The target was a DUF2442 domain-containing protein from a Bacteroidota bacterium, and the sequence used may represent just one domain of it.

Target sequence: MNKIINISLQEPFKILCYFNNGEQRILDLKQALNPEQKYTKKVFDQKVFNQAKIGSFGEIFWEGIAEMKDLNGNVIPCEYDICPDFAYLNSKPI

Its binding site centred on a strand carrying Tyr80 and Asp81, which led through Cys83 into a helix bearing Asp85, Phe86 and Leu89. Met1, Phe57, Met68 and Leu71 offered further nonpolar surface.

The binder was a nanobody of 114 residues, numbered sequentially here rather than by an antibody scheme.

Starting design: QVQLVESGGGLVQVGGSLRLSCVVSGSVSPKSPMGWYRQAPGKRREMVADIYYDGSTEYAGSVKGRFTISRDNAKKTSYLQMNNVKPEDTGVYYCRLSWDRSYWGQGTQVTVSS

Co-folded model of the target and the binder:
């Protein structure tokens, strides 16, 4: 199971990922993600992209840009996150 | 499109058992982690259990030893076996799938009665 332990953001939408196995890999979001998806497209705003964080489970995430529904059908914000195994498989070694 | 459908929720007595199921449809990597989260009224949604492609699992401390997550990759299904339930287990249980983003089901209600 891969975990991201550190990131370095690169222009325009690339993330240098440091993995727990010692590897460094570049994740190019324009190539890895579908920018036409409702919440994914929000990550392609430079101000939003620059706020990327590492979660407790080694994921990359952005707060409050995705949505889910509660029991009453109300739309509430949630984080958009990228699984570290997805990031590993869709990145390239440096 | 990826869709997650939970089932198996309902009323259960304290100390009883209940099994939740989550079926995933649509195109998704078989390597995607699956999980269960829950939300009690007036509280934030919290992680209950996660299961990874290699079969490894993680549990919230409050459910460890009582709940078991499993997956059937051929059926694209995850299961949450809830044993020895307590009143604090009451809430809406959401299935989660993680890959390029998180995907959520609509939830299934679990109510623990004394």
């Amino acid at each position: 199971m891969n975990k991201i332990i550190n990131i370095s953001l690169q222009e325009p939408f690339k993330i240098l990922c440091y993995f727990n196995n010692g590897e460094q890999r570049i994740l190019d979001l324009k190539q890895a993600l579908n920018p036409e998806q409702k919440y994914t497209k929000k990550v392609f705003d430079q101000k939003v992209f620059n706020q990327a964080k590492i979660g407790s489970f080694g994921e990359i995430f952005w707060e409050g840009i995705a949505e889910m529904k509660d029991l009453n059908g109300n739309v509430i914000p949630c984080e958009y996150d990228i699984c570290p195994d997805f990031a590993y498989l869709n990145s390239k070694p440096i | 499109q990826v869709q997650l459908v939970e089932s198996g929720g309902g009323l259960v007595q304290v100390g009883g058992s209940l099994r939740l199921s989550c079926v995933v449809s649509g195109s998704v990597s078989p390597k995607s982690p699956m999980g269960w989260y829950r939300q009690a009224p007036g509280k934030r949604r919290e992680m209950v259990a996660d299961i990874y492609y290699d079969g490894s699992t993680e549990y919230a401390g409050s459910v460890k030893g009582r709940f078991t997550i499993s997956r059937d990759n051929a059926k694209k299904t995850s299961y949450l076996q809830m044993n020895n339930v307590k009143p604090e287990d009451t809430g809406v249980y959401y299935c989660r799938l993680s890959w390029d983003r998180s995907y959520w089901g609509q939830g299934t209600q679990v109510t623990v009665s004394s």

Its CDR3 loop lay against the target's central strand and helix, with CDR1, CDR2 and the framework contributing around it. All structures and binding effects described here were computed, not measured.

## Trial 1: D100N

The D100N variant was predicted to engage the target less strongly than the starting design. In CDR3, Asp100 had packed against the target's Phe86 and made a backbone hydrogen bond to Tyr80. Asparagine has nearly the same shape but no charge, so the charge may have mattered, although the variant could not be placed reliably enough to tell.

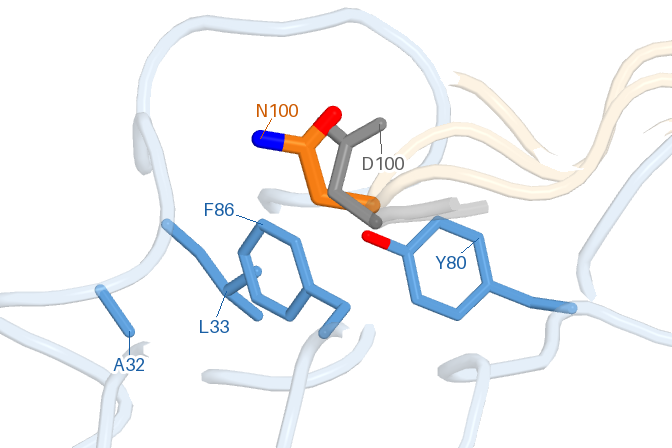
D100N near the target's Leu33, Tyr80 and Phe86, with the old side chain gray, the new one orange and target residues blue. Each close-up shows one of several predicted models, with close polar atoms joined by dashes; the description keeps to bonds found in a majority of the models.

## Trial 2: D54Y

In a word, the prediction for D54Y was worse. Asp54, in CDR2, had only grazed the target's Met1. An aromatic ring can pack well against methionine, but no dependable model of this complex emerged, and so faint an original contact did not explain the loss.

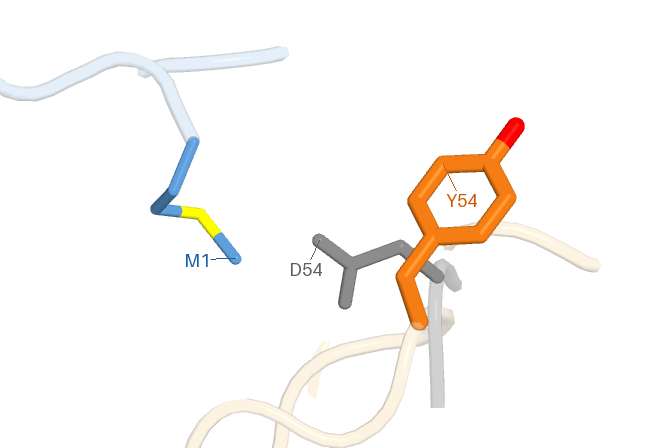
D54Y beside the target's Met1.

## Trial 3: R96A

R96A weakened predicted binding. Arg96, in CDR3, had formed a salt bridge with the target's Asp81. Alanine has neither the charge nor the reach for that pairing, a likely reason for the decline, though the variant's position on the target was uncertain.

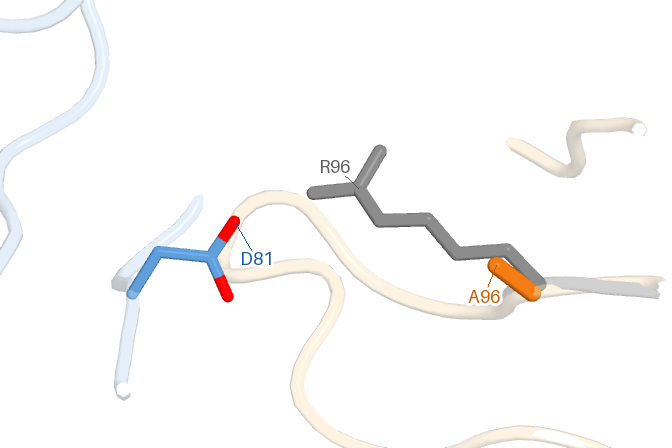
R96A and the target's Asp81, with the variant laid onto the earlier design's pose.

## Trial 4: E58Y, W99Y and S102N

With E58Y, W99Y and S102N together, the binder was expected to hold the target far more loosely. Glu58 in CDR2 had rested on the target's Phe57. In CDR3, Trp99 had covered the target's Cys83, Asp85, Phe86 and Leu89, with a backbone-to-backbone hydrogen bond to Cys83, while Ser102 had hydrogen-bonded to Asp81. Tyrosine's smaller ring might cover that helix less well, but with simultaneous changes and no trustworthy pose, the cause stayed open.

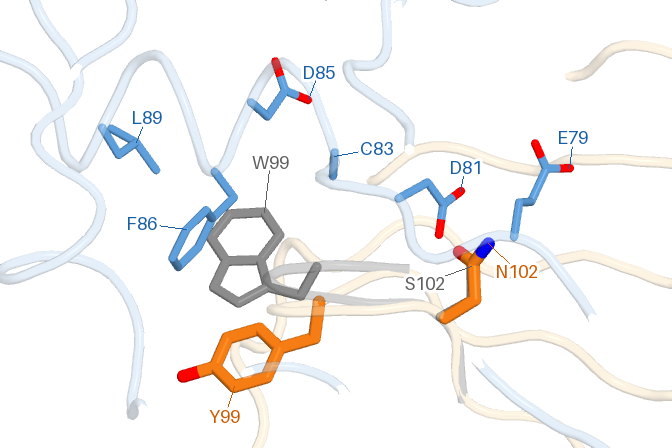
W99Y and S102N, laid onto the earlier design's pose, near the target's Asp81, Cys83, Asp85, Phe86 and Leu89.

## Trial 5: E58M and S102A

The variant carrying E58M and S102A engaged the target less strongly in the calculations than the best design so far. Methionine would seem a reasonable neighbour for the target's Phe57, while alanine lacks the hydroxyl with which serine could bond to Asp81. That missing hydroxyl was a plausible cost, but the binding arrangement was unresolved and neither substitution was tested alone.

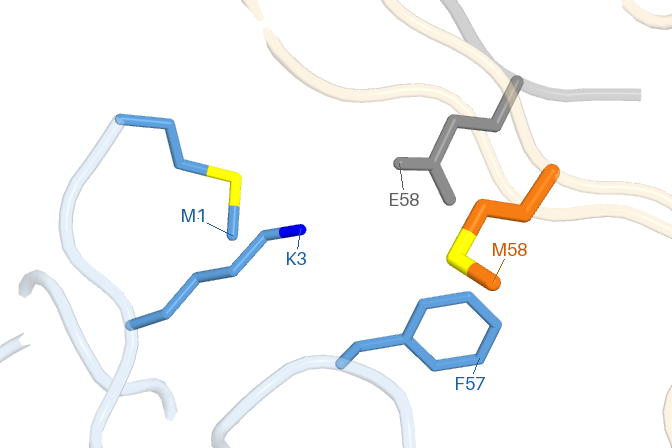
E58M near the target's Met1, Lys3 and Phe57.

## Trial 6: E58L, W99R and R101I

Taken together, E58L, W99R and R101I came out worse in the modelling. They replaced the binder's contacts with the target's Phe57, the Phe86 helix and Tyr80, respectively. Arginine might pair with the target's Asp85, but it is a poor stand-in for tryptophan's broad nonpolar face. Without a credible pose, the effects could not be separated.

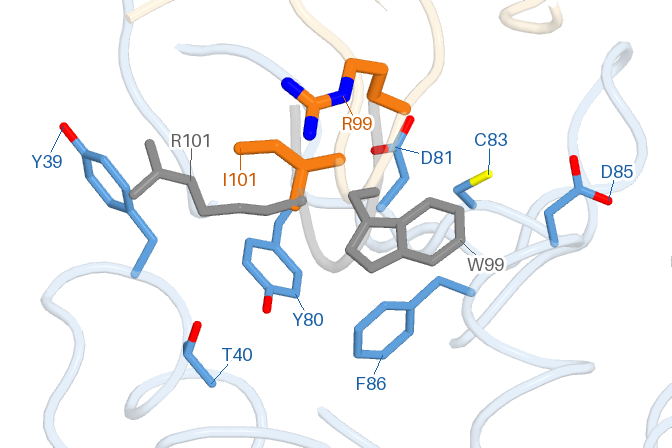
W99R and R101I near the target's Tyr39, Tyr80, Cys83, Asp85 and Phe86.

## Trial 7: R96H and D100E

Combining R96H and D100E reduced the computed binding strength. Histidine is shorter than arginine and usually uncharged, so it probably could not keep the salt bridge to the target's Asp81. Glutamate preserved the charge at binder position 100 on a longer side chain. The geometry was again uncertain, and the pair said little about D100E itself.

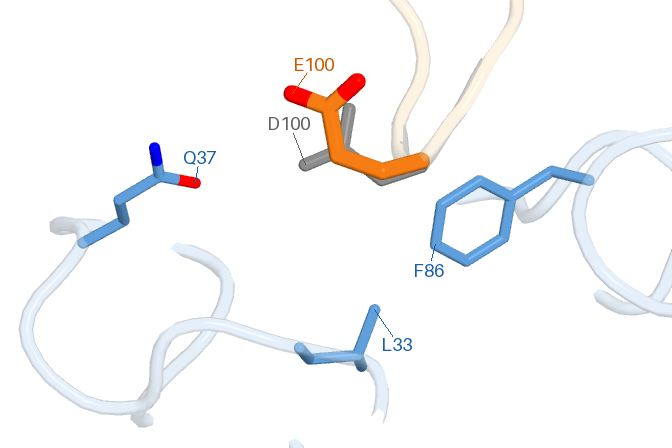
D100E near the target's Leu33, Gln37 and Phe86.

## Trial 8: R101K

With R101K, the binder was predicted to bind more loosely. Arg101, in CDR3, had lain against the target's Tyr80. Lysine keeps the positive charge but lacks arginine's flat end, which suits aromatic rings. Shape may therefore have counted for more than charge, though no firm pose was available to check. The starting design remained the best so far.

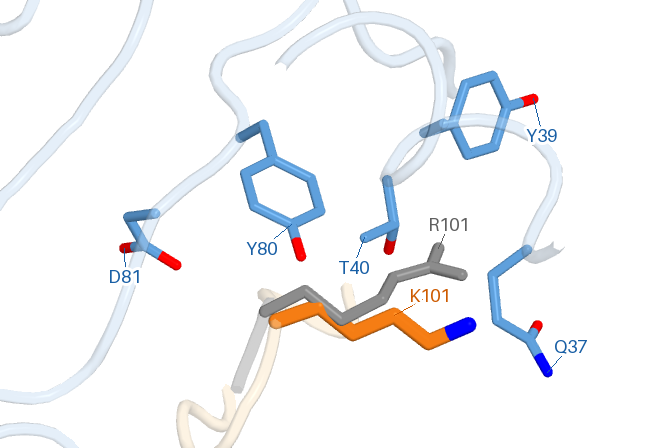
R101K near the target's Gln37, Tyr39 and Tyr80.

## Trial 9: S98W

The S98W variant was modelled as engaging the target more strongly than the best design so far. Ser98, in CDR3, had just brushed the target's Asp81 and Cys83. Tryptophan spread across Met1, Glu59, Asp81, Ile82, Cys83 and Pro84, apparently filling space that serine had left unused. A small residue facing the target with little contact can be a good place to try a large ring. S98W was carried forward.

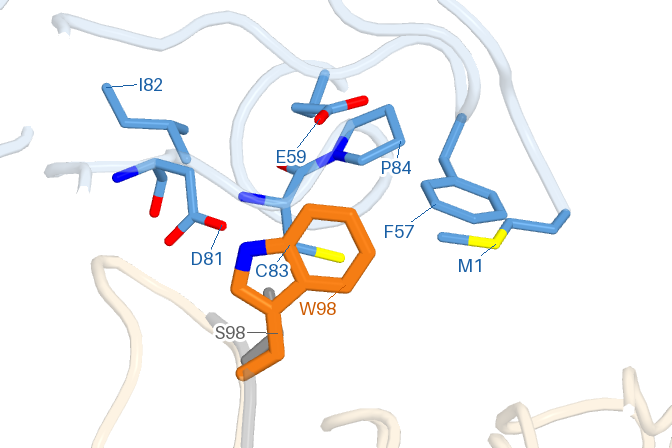
S98W among the target's Met1, Glu59, Asp81, Ile82, Cys83 and Pro84.

## Trial 10: R96G

The computed verdict on R96G was far worse. Glycine removed the side chain that had paired with the target's Asp81, and the complex could no longer be modelled with confidence. Even with Trp98 present, the binder seemed to depend on that salt bridge, though glycine may also have loosened the loop.

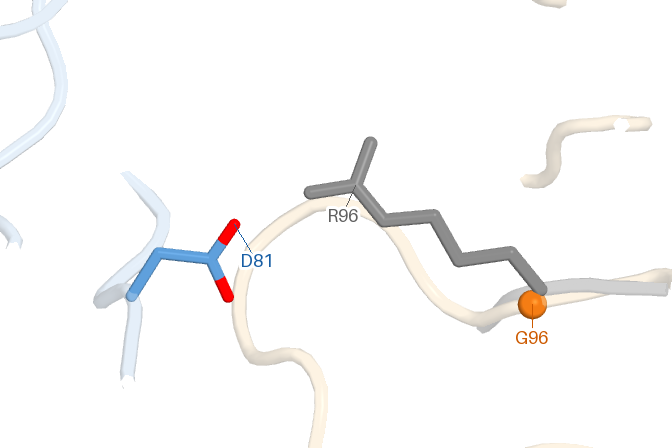
R96G and the target's Asp81, with the variant laid onto the earlier design's pose.

## Trial 11: K31Y

K31Y left predicted binding about the same. Lys31, in CDR1, had packed against the target's Leu89, and tyrosine did likewise, suggesting that either lysine's carbon chain or a ring could serve. A salt bridge also appeared between the binder's Glu58 and the target's Lys3, without a net benefit. Lys31 was retained.

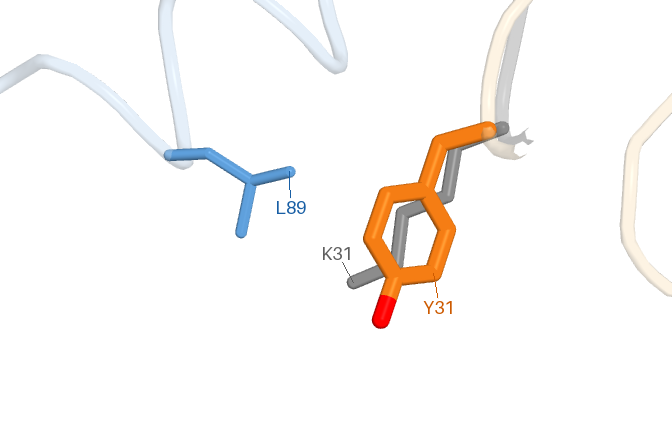
K31Y beside the target's Leu89.

## Trial 12: S29N, P30I and D100E

With S29N, P30I and D100E, the binder was expected to bind more tightly. Positions 29 and 30, in CDR1, made no lasting contact with the target before or after. Glu100 kept the packing against the target's Phe86 and also reached Leu33, while the backbone hydrogen bond to Tyr80 disappeared. The longer side chain may have helped, but so might a change in CDR1's shape. All three substitutions were kept, with the credit unassigned.

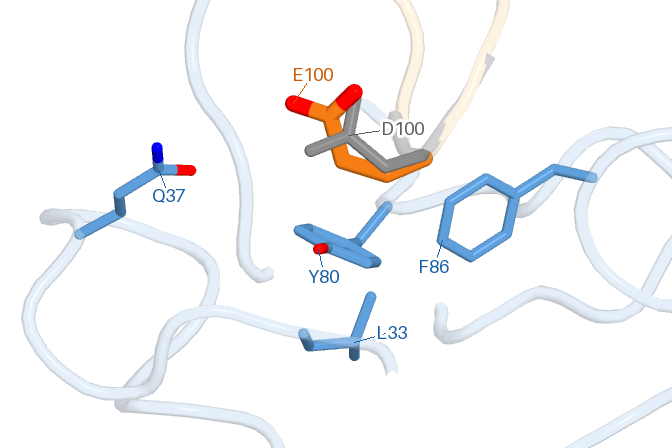
D100E near the target's Leu33, Tyr80 and Phe86.

## Trial 13: E58K and S102N

The E58K and S102N variant had a weaker predicted hold on the target than the best design so far. Lys58 packed against the target's Phe57, which Glu58 had by then only skimmed. Asn102 replaced serine's hydrogen bonds to Asp81 with bonds to the backbone of Glu79 and Asp81, and packed against Asp81. These contacts did not explain the decline, although Lys58 might have been repelled by the target's Lys3, or asparagine might have fitted less comfortably than serine.

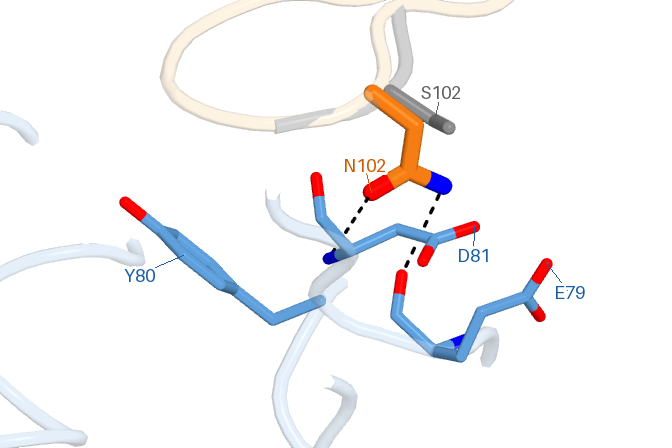
S102N beside the target's Glu79, Tyr80 and Asp81.

## Trial 14: W98S

Put briefly, W98S was predicted to be far worse. Trp98 had packed against the target's Glu59 and the stretch from Asp81 to Pro84, and hydrogen-bonded to the Asp81 backbone. Serine kept only a glancing touch on Cys83. The salt bridge from the binder's Glu58 to the target's Lys3 reappeared but did not compensate. This reversal supported the value of the large ring, and Trp98 stayed.

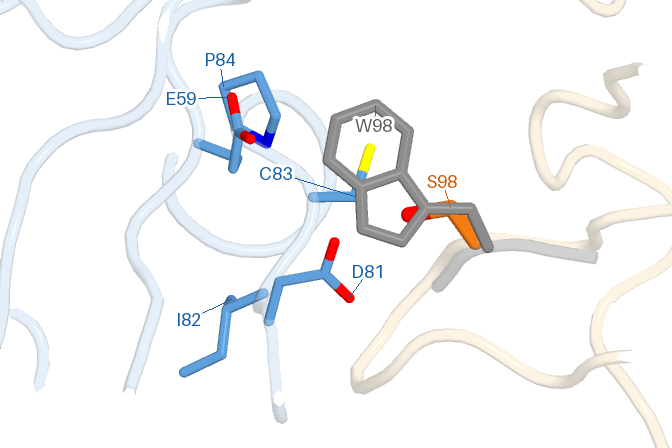
W98S near the target's Glu59, Asp81, Ile82, Cys83 and Pro84.

## Trial 15: R96M

R96M sharply weakened modelled binding and left the binder's placement in doubt. Methionine retains much of arginine's length but cannot form a salt bridge with the target's Asp81. Alongside the alanine, histidine and glycine variants, this suggested that position 96 needed a positive charge as well as reach.

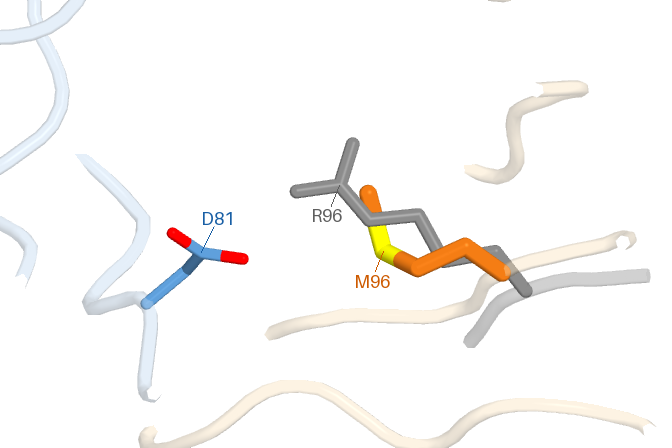
R96M beside the target's Asp81.

## Trial 16: P33N

With P33N, the predicted grip on the target tightened. In CDR1, Pro33 had rested against the target's Cys83, whereas asparagine, which can donate hydrogen bonds as proline cannot, bonded to Asp85.

Other contacts shifted too. The binder's Tyr53 now packed against the target's Asp85, its Gln39 met Leu71, and its Arg45 hydrogen-bonded to the Lys69 backbone. Meanwhile, the binder's Tyr94 left Met68, and its Gln106 lost a backbone hydrogen bond with Leu71. The gain may thus have reflected both the new bond and a wider resettling. P33N was carried forward.

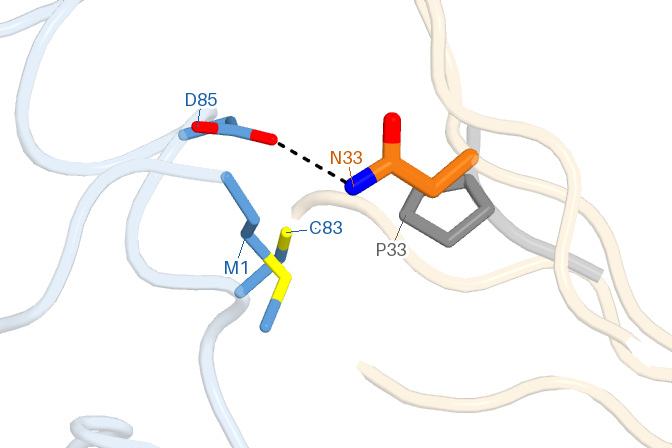
P33N near the target's Met1, Cys83 and Asp85.

## Trial 17: M34I and R101Y

The variant with M34I and R101Y was computed to engage the target more strongly than the best design so far. Position 34, in CDR1, had no persistent target contact with either side chain. Arg101 had packed against the target's Tyr39 and Tyr80. Tyrosine preserved that packing and added both packing and a hydrogen bond with Gln37. A ring with a polar tip appeared well suited to these neighbours, though Ile34 could have helped indirectly. Both substitutions were kept.

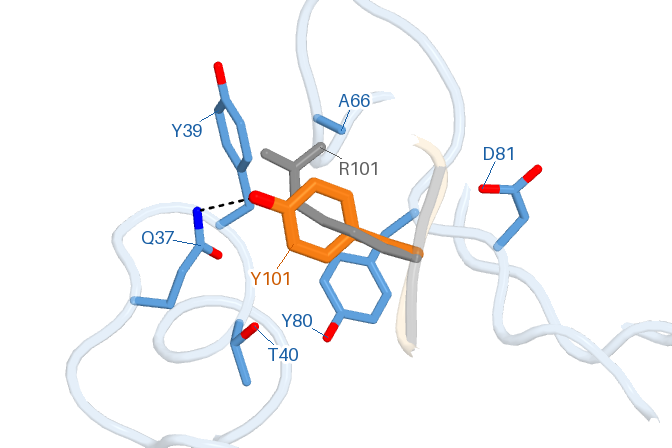
R101Y among the target's Gln37, Tyr39 and Tyr80.

## Trial 18: Y101K

For Y101K, the prediction was far worse. Lysine still touched the target's Tyr80 but lost tyrosine's contacts with Gln37 and Tyr39, including the hydrogen bond. Together with trial 8, this pointed to a preference for a flat side chain with a polar end. Tyr101 was retained, though this comparison with lysine did not establish how much it had gained over arginine.

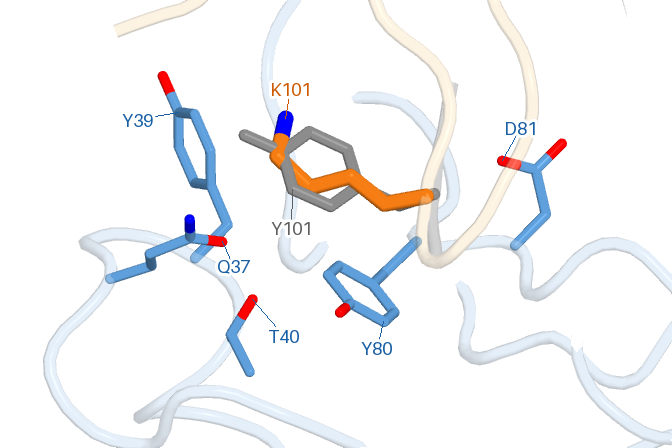
Y101K near the target's Gln37, Tyr39 and Tyr80.

## The final design and its lessons

The best design overall came from trial 17 and carried S29N, P30I, P33N, M34I, S98W, D100E and R101Y. It was predicted to bind far better than the starting design, with a confidently modelled interface.

Final design: QVQLVESGGGLVQVGGSLRLSCVVSGSVNIKSNIGWYRQAPGKRREMVADIYYDGSTEYAGSVKGRFTISRDNAKKTSYLQMNNVKPEDTGVYYCRLWWEYSYWGQGTQVTVSS

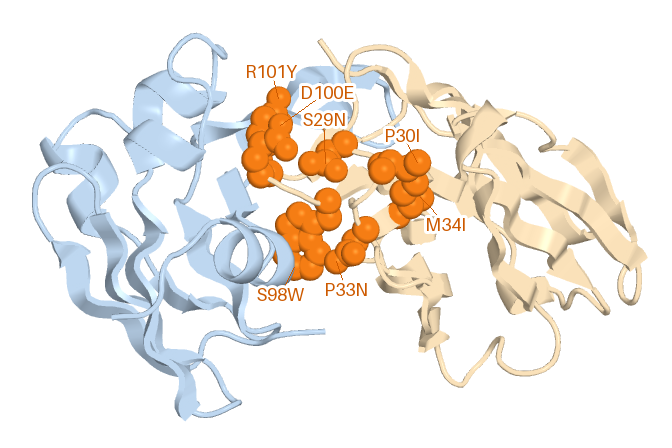
The final complex, with the target pale blue, the binder pale orange and side chains that differ from the start shown as orange spheres.

The predictions favored an interface built around CDR3. The clearest preferences were for the binder's Arg96 paired with the target's Asp81, Trp98 spread over Glu59 and Asp81 to Pro84, and Tyr101 set against Gln37, Tyr39 and Tyr80. In CDR1, they favored Asn33 as a hydrogen-bond donor to the target's Asp85.

The binder's Trp99 and an acidic residue at position 100, both against the target's Phe86, also looked worth keeping, as did the small Ser102 bonded to Asp81. The evidence there was less direct, coming mostly from combined substitutions. At the margins, the binder's Tyr52 and Tyr53 met the target's Met1 and helix, while framework residues covered Met68 and Leu71.

The predictions argued against removing the positive charge at binder position 96, shrinking position 98 to serine, or placing asparagine at 100, lysine at 101 or tyrosine at 54. Overall, they favored aromatic side chains at 98, 99 and 101, framed by well-placed partners for the target's Asp81 and Asp85.